# Shaping a minibinder against thioredoxin domain-containing protein 9

The starting design is a helical minibinder of 65 residues that rests its second helix against the target, thioredoxin domain-containing protein 9. Every structure and outcome here is a computed prediction, untested by experiment.

Target sequence: MEGNGSIDMFSEVLENQFLQAAKLVENHLDSEIQKLDQIGEDELELLKEKRLAALRKAQQQKQEWLSKGHGEYREIGSERDFFQEVKESEKVVCHFYRDTTFRCKILDRHLAILAKKHLETKFLKLNVEKAPFLCERLRIKVIPTLALLRDGKTQDYIVGFTDLGNTDDFTTETLEWRLGCSDVINYR

Starting design: PSPDEGRKAELRARAQRVRELLERKGRDNDMDLMYLDYIQVELVDAGDLDRAEAVLREWRRRAEQ

Computed backbone of the complex, before any changes:
């Protein structure tokens, strides 16, 4: 019992010094944790802002395409209209068709699907009987033919089904891949 | 006969000036040049001069932008 007063005071001083040192270390660690949290929050906020800006830009682009008639597969009534349609849009696919040719109806089904999927591209059809000038100048001799255009320049043609496996049973994905090869759609 | 030969010649000259404007601005793509040929063949030569003029005005306006 008798040593307790001296030992107790010595223990109390050491305990207080350890508690002060522990508190200083805890405060330092808390400060470092807060700095790391702030950096993480700032980086997350920047990423959110970039994502929101990208979404707004994508939505604006989508609205511009819709205003030009993209998103549907539609017939144009004359070859004169073809020139205007091509001038308005960066990417154009035009199906030169004839009502009496069954393979044209096969393409119609695929193109209608792709027109809804690829808003960046204008999908058109034009009856060759209404397009003698275009057929002569573009040398459209095989029906169906797809004319593939970018920025008012002919990039390529898909003539009949030769590039589609020479079969009536090609898939929409095969046609999509082939259009992507000519850079007239955004293909992944 | 060709009662509008002077107007046809003028419209052909206007088509050429639009072509030159497109070339100066670096906008002489295949379809624009083919369209100017189309105007000459389908509208001017066929005598549809009012429509040819309206189309050339629109294309000149767009080429100047």
């Amino acid at each position: 019992m008798e040593g307790n007063g001296s030992i107790d005071m010595f223990s109390e001083v050491l305990e207080n010094q350890f508690l002060q040192a522990a508190k200083l270390v805890e405060n330092h660690l808390d400060s470092e944790i807060q700095k790391l949290d702030q950096i993480g929050e700032d980086e997350l906020e920047l990423l959110k802002e970039k994502r929101l800006a990208a979404l707004r830009k994508a939505q604006q682009q989508k609205q511009e395409w819709l205003s030009k008639g993209h998103g549907e597969y539609r017939e144009i009534g004359s070859e004169r209209d073809f020139f205007q349609e091509v001038k308005e849009s960066e990417k154009v696919v035009c199906h030169f068709y004839r009502d009496t040719t069954f393979r044209c109806k096969i393409l119609d089904r695929h193109l209608a699907i792709l027109a809804k999927k690829h808003l960046e591209t204008k999908f058109l059809k034009l009856n060759v009987e209404k397009a003698p000038f275009l057929c002569e100048r573009l040398r459209i001799k095989v029906i169906p033919t797809l004319a593939l255009l970018r920025d008012g320049k002919t990039q390529d043609y898909i003539v009949g089904f030769t590039d589609l496996g020479n079969t009536d049973d090609f898939t929409t994905e095969t046609l999509e891949w082939r259009l992507g090869c000519s850079d007239v759609i955004n293909y992944r | 006969p060709s009662p509008d030969e002077g107007r046809k010649a003028e419209l052909r000259a206007r088509a050429q000036r639009v072509r030159e404007l497109l070339e100066r601005k670096g906008r002489d793509n295949d379809m624009d040049l083919m369209y100017l040929d189309y105007i000459q063949v389908e509208l001017v030569d066929a005598g549809d001069l009012d429509r040819a003029e309206a189309v050339l005005r629109e294309w000149r306006r767009r080429a100047e932008q």

The binder's Met31, Met34, Tyr35, Tyr38 and Val41 cover a nonpolar target patch that includes Phe82, Phe83, Val86, Phe133, Leu138 and Leu149. Alongside, binder Asp32 and Asp37 form salt bridges with target Lys87 and Arg137, respectively. Each candidate is built on the best design so far, called the working design, and compared with it.

## Candidate 1

Q: What happens when the binder has glutamine in place of Arg27 and lysine in place of Tyr35?

A: Computed binding goes down sharply, and no reliable placement emerges. Loop residue Arg27 has no steady target contact, whereas Tyr35 rests on target Phe83. Losing that ring is a plausible cause, but the two mutations are not separated.

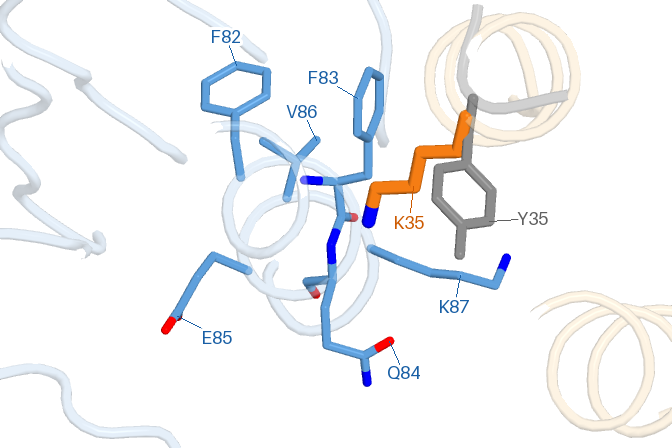
Lysine (orange) in place of Tyr35 (gray), overlaid on the earlier design's pose, with target residues Phe82 through Lys87 in blue. The close-ups each come from a single predicted structure, whose polar contacts are dashed; some don't hold up in repeat predictions, and the text doesn't count them.

## Candidate 2

Q: How does the binder fare with valine in place of Tyr35 and tyrosine in place of Val41?

A: It is predicted to bind worse, and its position becomes uncertain. The original residues meet target Phe83 and Phe133, respectively, so exchanging large and small side chains could spoil either fit.

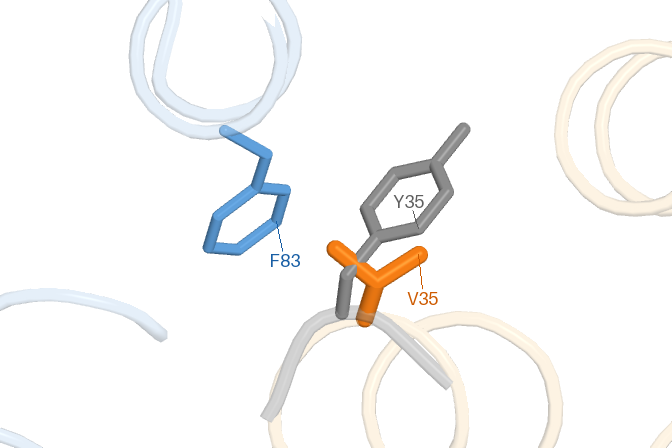
Valine in place of Tyr35, with target Phe83.

## Candidate 3

Q: What does leucine in place of Asp30 do in the binder's loop?

A: It is predicted to diminish binding. Aspartate only grazes target Gly152, Lys153 and Thr154, and the leucine candidate cannot be placed confidently. This spot beside a lysine may prefer an acidic side chain.

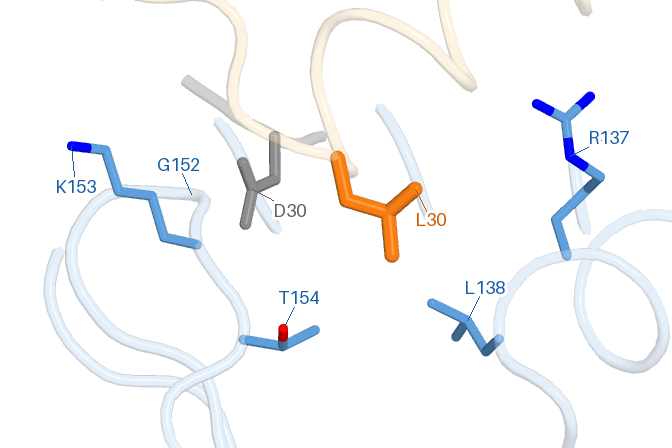
Leucine in place of Asp30, with target Arg137, Leu138 and Gly152 through Thr154.

## Candidate 4

Q: What about aspartate in place of binder Tyr35?

A: The candidate is inferior by the score and has no dependable pose. A short, charged side chain is probably a poor substitute for an aromatic ring against target Phe83.

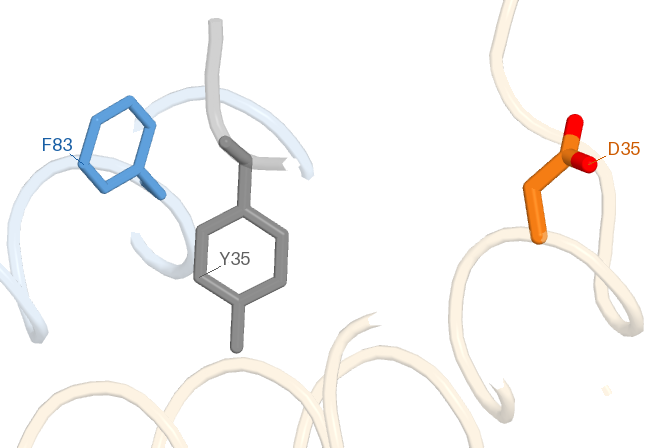
Aspartate in place of Tyr35, overlaid on the earlier design's pose, with target Phe83.

## Candidate 5

Q: What follows from glutamate in place of binder Asp30?

A: Computed binding stays about level. The longer acid keeps the charge and forms hydrogen bonds with target Thr154, including its backbone, yet these bring no clear gain. The starting design remains the working design.

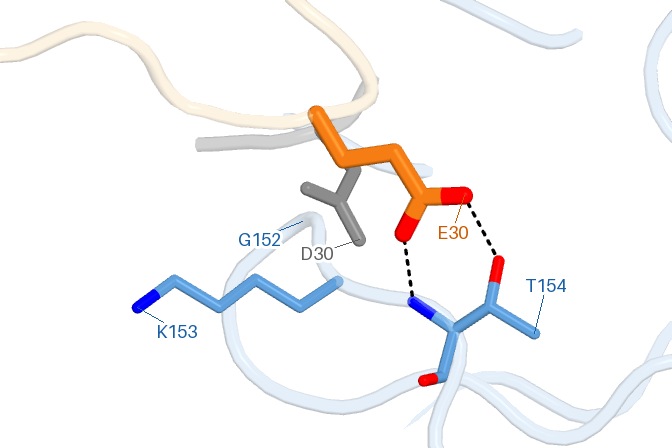
Glutamate in place of Asp30, with target Gly152, Lys153 and Thr154.

## Candidate 6

Q: How does alanine in place of Asp28, in the binder's loop, fare?

A: It is predicted to boost binding and enters the working design. Neither residue touches the target steadily, and binder Asp32 loses its salt bridge to target Lys87, so the contacts do not explain the gain.

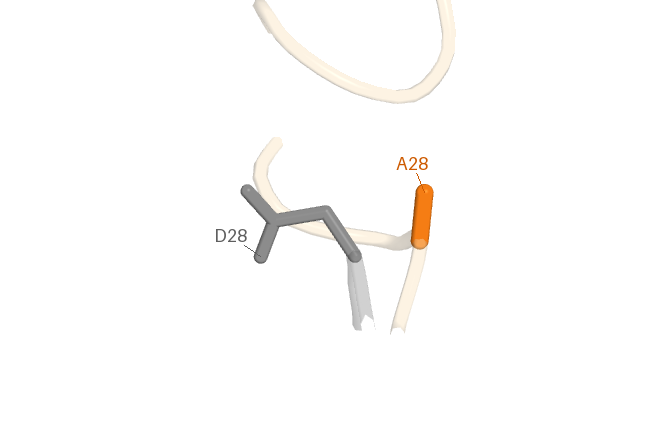
Alanine in place of Asp28, with no target residue near enough to draw.

## Candidate 7

Q: What is the effect of phenylalanine in place of binder Met34?

A: The candidate is far less likely to bind, by the model, and its placement is uncertain. Methionine nestles among target Phe83, Phe133, Arg137 and Leu138. A rigid ring, although also nonpolar, may not fit where a flexible chain does.

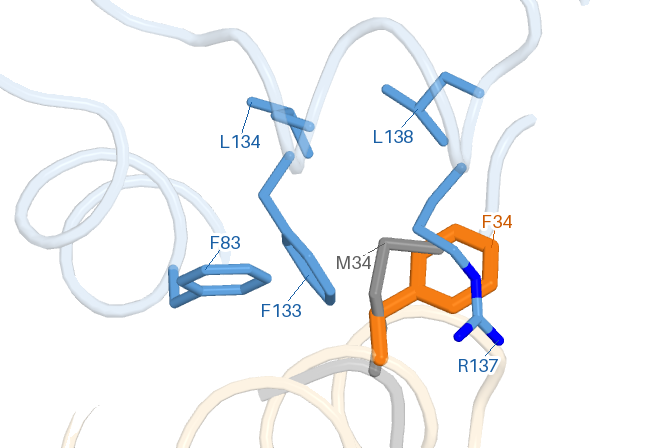
Phenylalanine in place of Met34, with target Phe83, Phe133, Leu134, Arg137 and Leu138.

## Candidate 8

Q: What comes of asparagine in place of Leu43 in the binder's second helix?

A: Computed binding goes up, and the mutation is kept. Leucine lies against target Arg80, while asparagine has no lasting target contact. Binder Asp32 regains its bridge to target Lys87, though binder Asn29 loses a hydrogen bond to the backbone of target Asp151. A polar residue may suit this charged edge better.

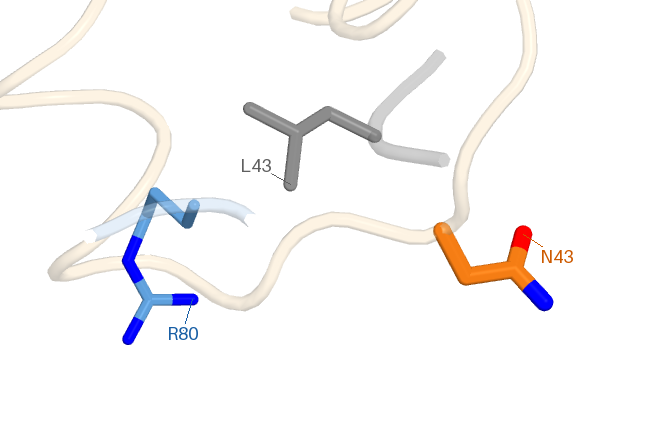
Asparagine in place of Leu43, with target Arg80.

## Candidate 9

Q: What happens with glutamine in place of binder Ile39?

A: This candidate is superior by the score and becomes the working design. Neither side chain contacts the target steadily, suggesting an indirect effect. Target Arg80 gains a hydrogen bond with binder Tyr35 and trades a salt bridge with binder Asp48 for one with binder Glu42. Binder Asn29 also recovers its hydrogen bond.

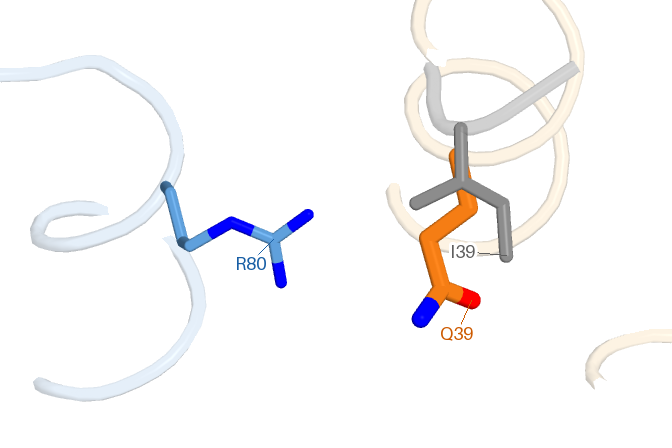
Glutamine in place of Ile39, with target Arg80.

## Candidate 10

Q: How does the binder respond to glycine in place of Met31?

A: It is predicted to bind far worse. Methionine presses against target Val86, Leu149 and Gly152, and shares a backbone hydrogen bond with the last. Glycine merely brushes that residue, and binder Asn29 and Asp32 lose contacts too. The side chain probably anchors this end of the helix.

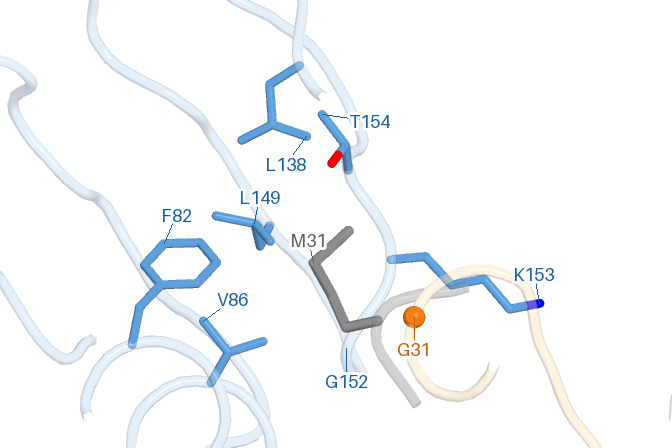
Glycine in place of Met31, with target residues including Val86, Leu149 and Gly152.

## Candidate 11

Q: What if the binder has aspartate in place of Met34 and leucine in place of Tyr35?

A: Computed binding goes down steeply. Aspartate gains a salt bridge with target Arg137 but loses touch with target Phe133 and Leu138. Leucine still meets target Phe83 but lacks tyrosine's hydrogen bonds to target Arg80 and Gln84. Either mutation, or both, could be responsible.

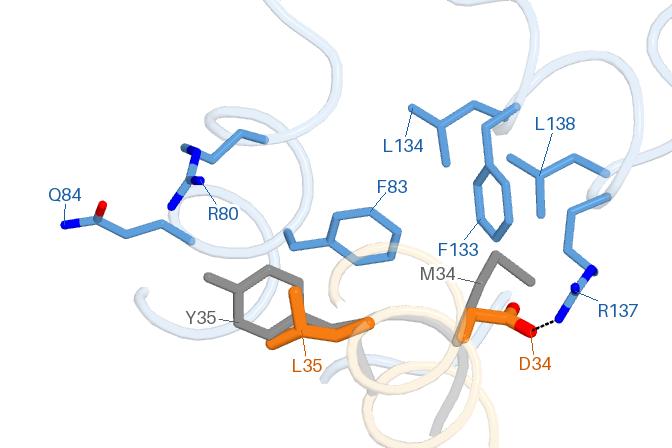
Aspartate in place of Met34 and leucine in place of Tyr35, with target residues including Arg80, Phe83 and Arg137.

## Candidate 12

Q: What if the binder has glycine in place of Ser2 and glutamine in place of Glu42?

A: It is far more likely to bind, by the model, and both mutations are carried forward. Position 2 has no steady target contact either way, and position 42 gives up its bridge to target Arg80. In the binder's first helix, Glu23 now forms a salt bridge with target Arg139, and Arg19 leans on target Arg137 despite their like charges. The binder may settle differently, but neither mutation can be credited alone.

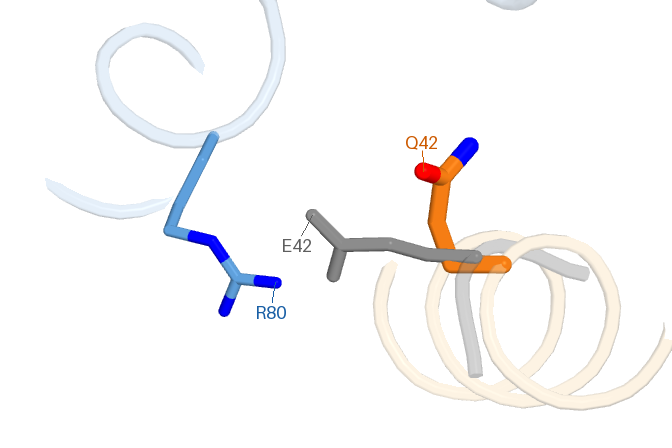
Glutamine in place of Glu42, with target Arg80.

## Candidate 13

Q: What does alanine in place of binder Met34 do?

A: It is predicted to diminish binding greatly. Alanine still touches target Phe83 and Arg137 but misses target Phe133 and Leu138, probably leaving a gap. The new contacts of binder Arg19 and Glu23 also disappear.

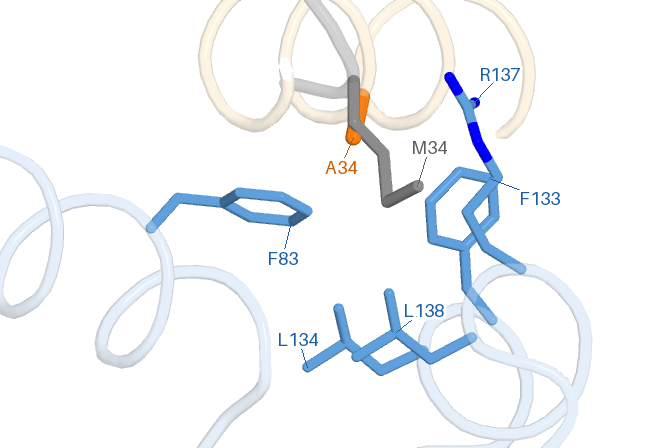
Alanine in place of Met34, with target Phe83, Phe133, Leu134, Arg137 and Leu138.

## Candidate 14

Q: How does histidine in place of binder Met34 compare?

A: It is far inferior by the score. Of methionine's four target partners, only Phe83 remains. A stiff, polar ring seems ill suited to this largely nonpolar hollow.

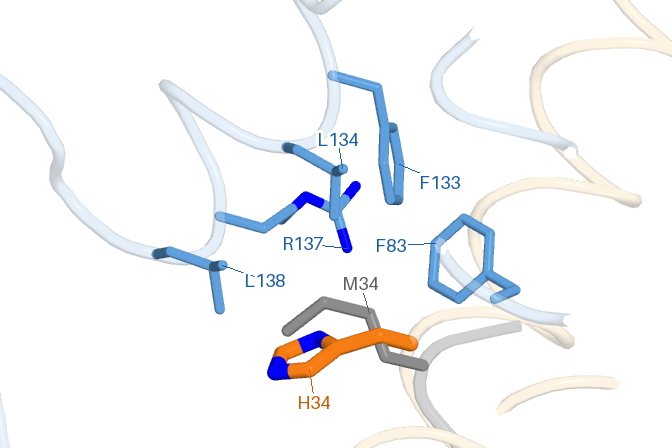
Histidine in place of Met34, with target Phe83, Phe133, Leu134, Arg137 and Leu138.

## Candidate 15

Q: What results from tyrosine in place of binder Met31?

A: The candidate is predicted to bind much worse. Tyrosine keeps nearly all of methionine's contacts and adds a hydrogen bond to target Thr154, so local contacts do not explain the drop. Its bulk may shift the binder, whose Arg19 and Glu23 lose their target partners.

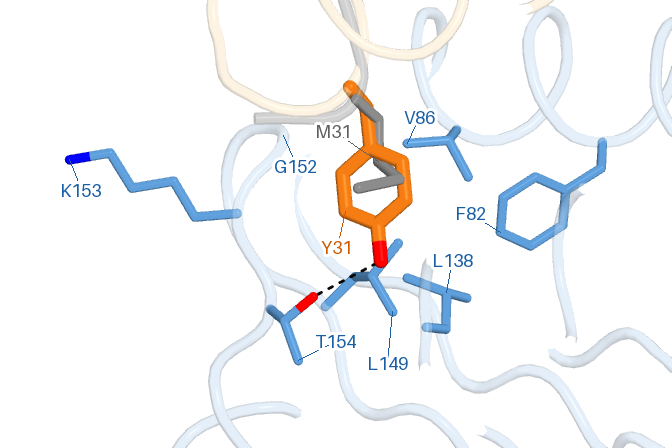
Tyrosine in place of Met31, with target residues including Phe82, Val86, Leu149 and Thr154.

## Candidate 16

Q: What happens with isoleucine in place of binder Tyr38?

A: Computed binding goes down a long way. Tyrosine spans target Glu79, Arg80, Phe83 and Phe133. Isoleucine keeps both phenylalanines and adds target Leu134 but loses the charged pair, and binder Glu23 and Asp30 lose salt bridges. The ring's reach probably matters.

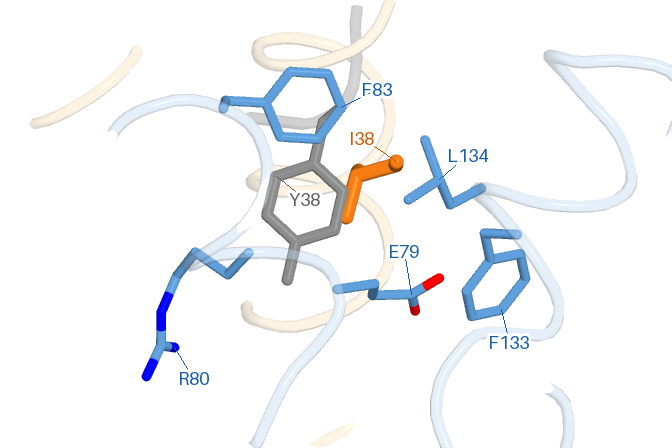
Isoleucine in place of Tyr38, with target Glu79, Arg80, Phe83, Phe133 and Leu134.

## The final design and what the target wants

Candidate 12 is the best overall and is predicted to bind far better than the start. Its mutations give it Gly2, Ala28, Gln39, Gln42 and Asn43.

Final design: PGPDEGRKAELRARAQRVRELLERKGRANDMDLMYLDYQQVQNVDAGDLDRAEAVLREWRRRAEQ

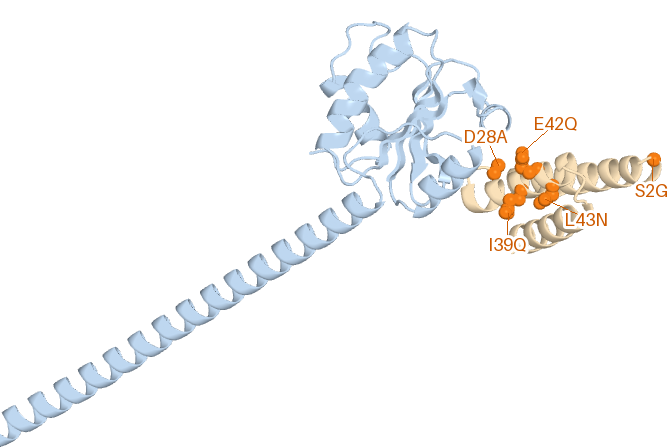
The final complex, with the target pale blue, the binder pale orange and side chains that differ from the start as orange spheres.

The predictions favor an interface carried by binder positions 31, 34, 35 and 38. Flexible, nonpolar methionine suits position 31, against target Val86 and Leu149, and position 34, among target Phe83, Phe133 and Leu138. Tyrosine suits 35 and 38, beside target Phe83 and Arg80. Around this core, binder acids at 23, 30, 32 and 37 pair with target Arg139, Lys153, Lys87 and Arg137, respectively, though only position 30 is varied directly.

The predicted gains come from residues that end up without steady target contact, including alanine at 28 and neutral polar side chains at 39 and 43. The predictions argue against shrinking either methionine or replacing it with a ring, trading the tyrosines for nonaromatic residues, and putting leucine at position 30.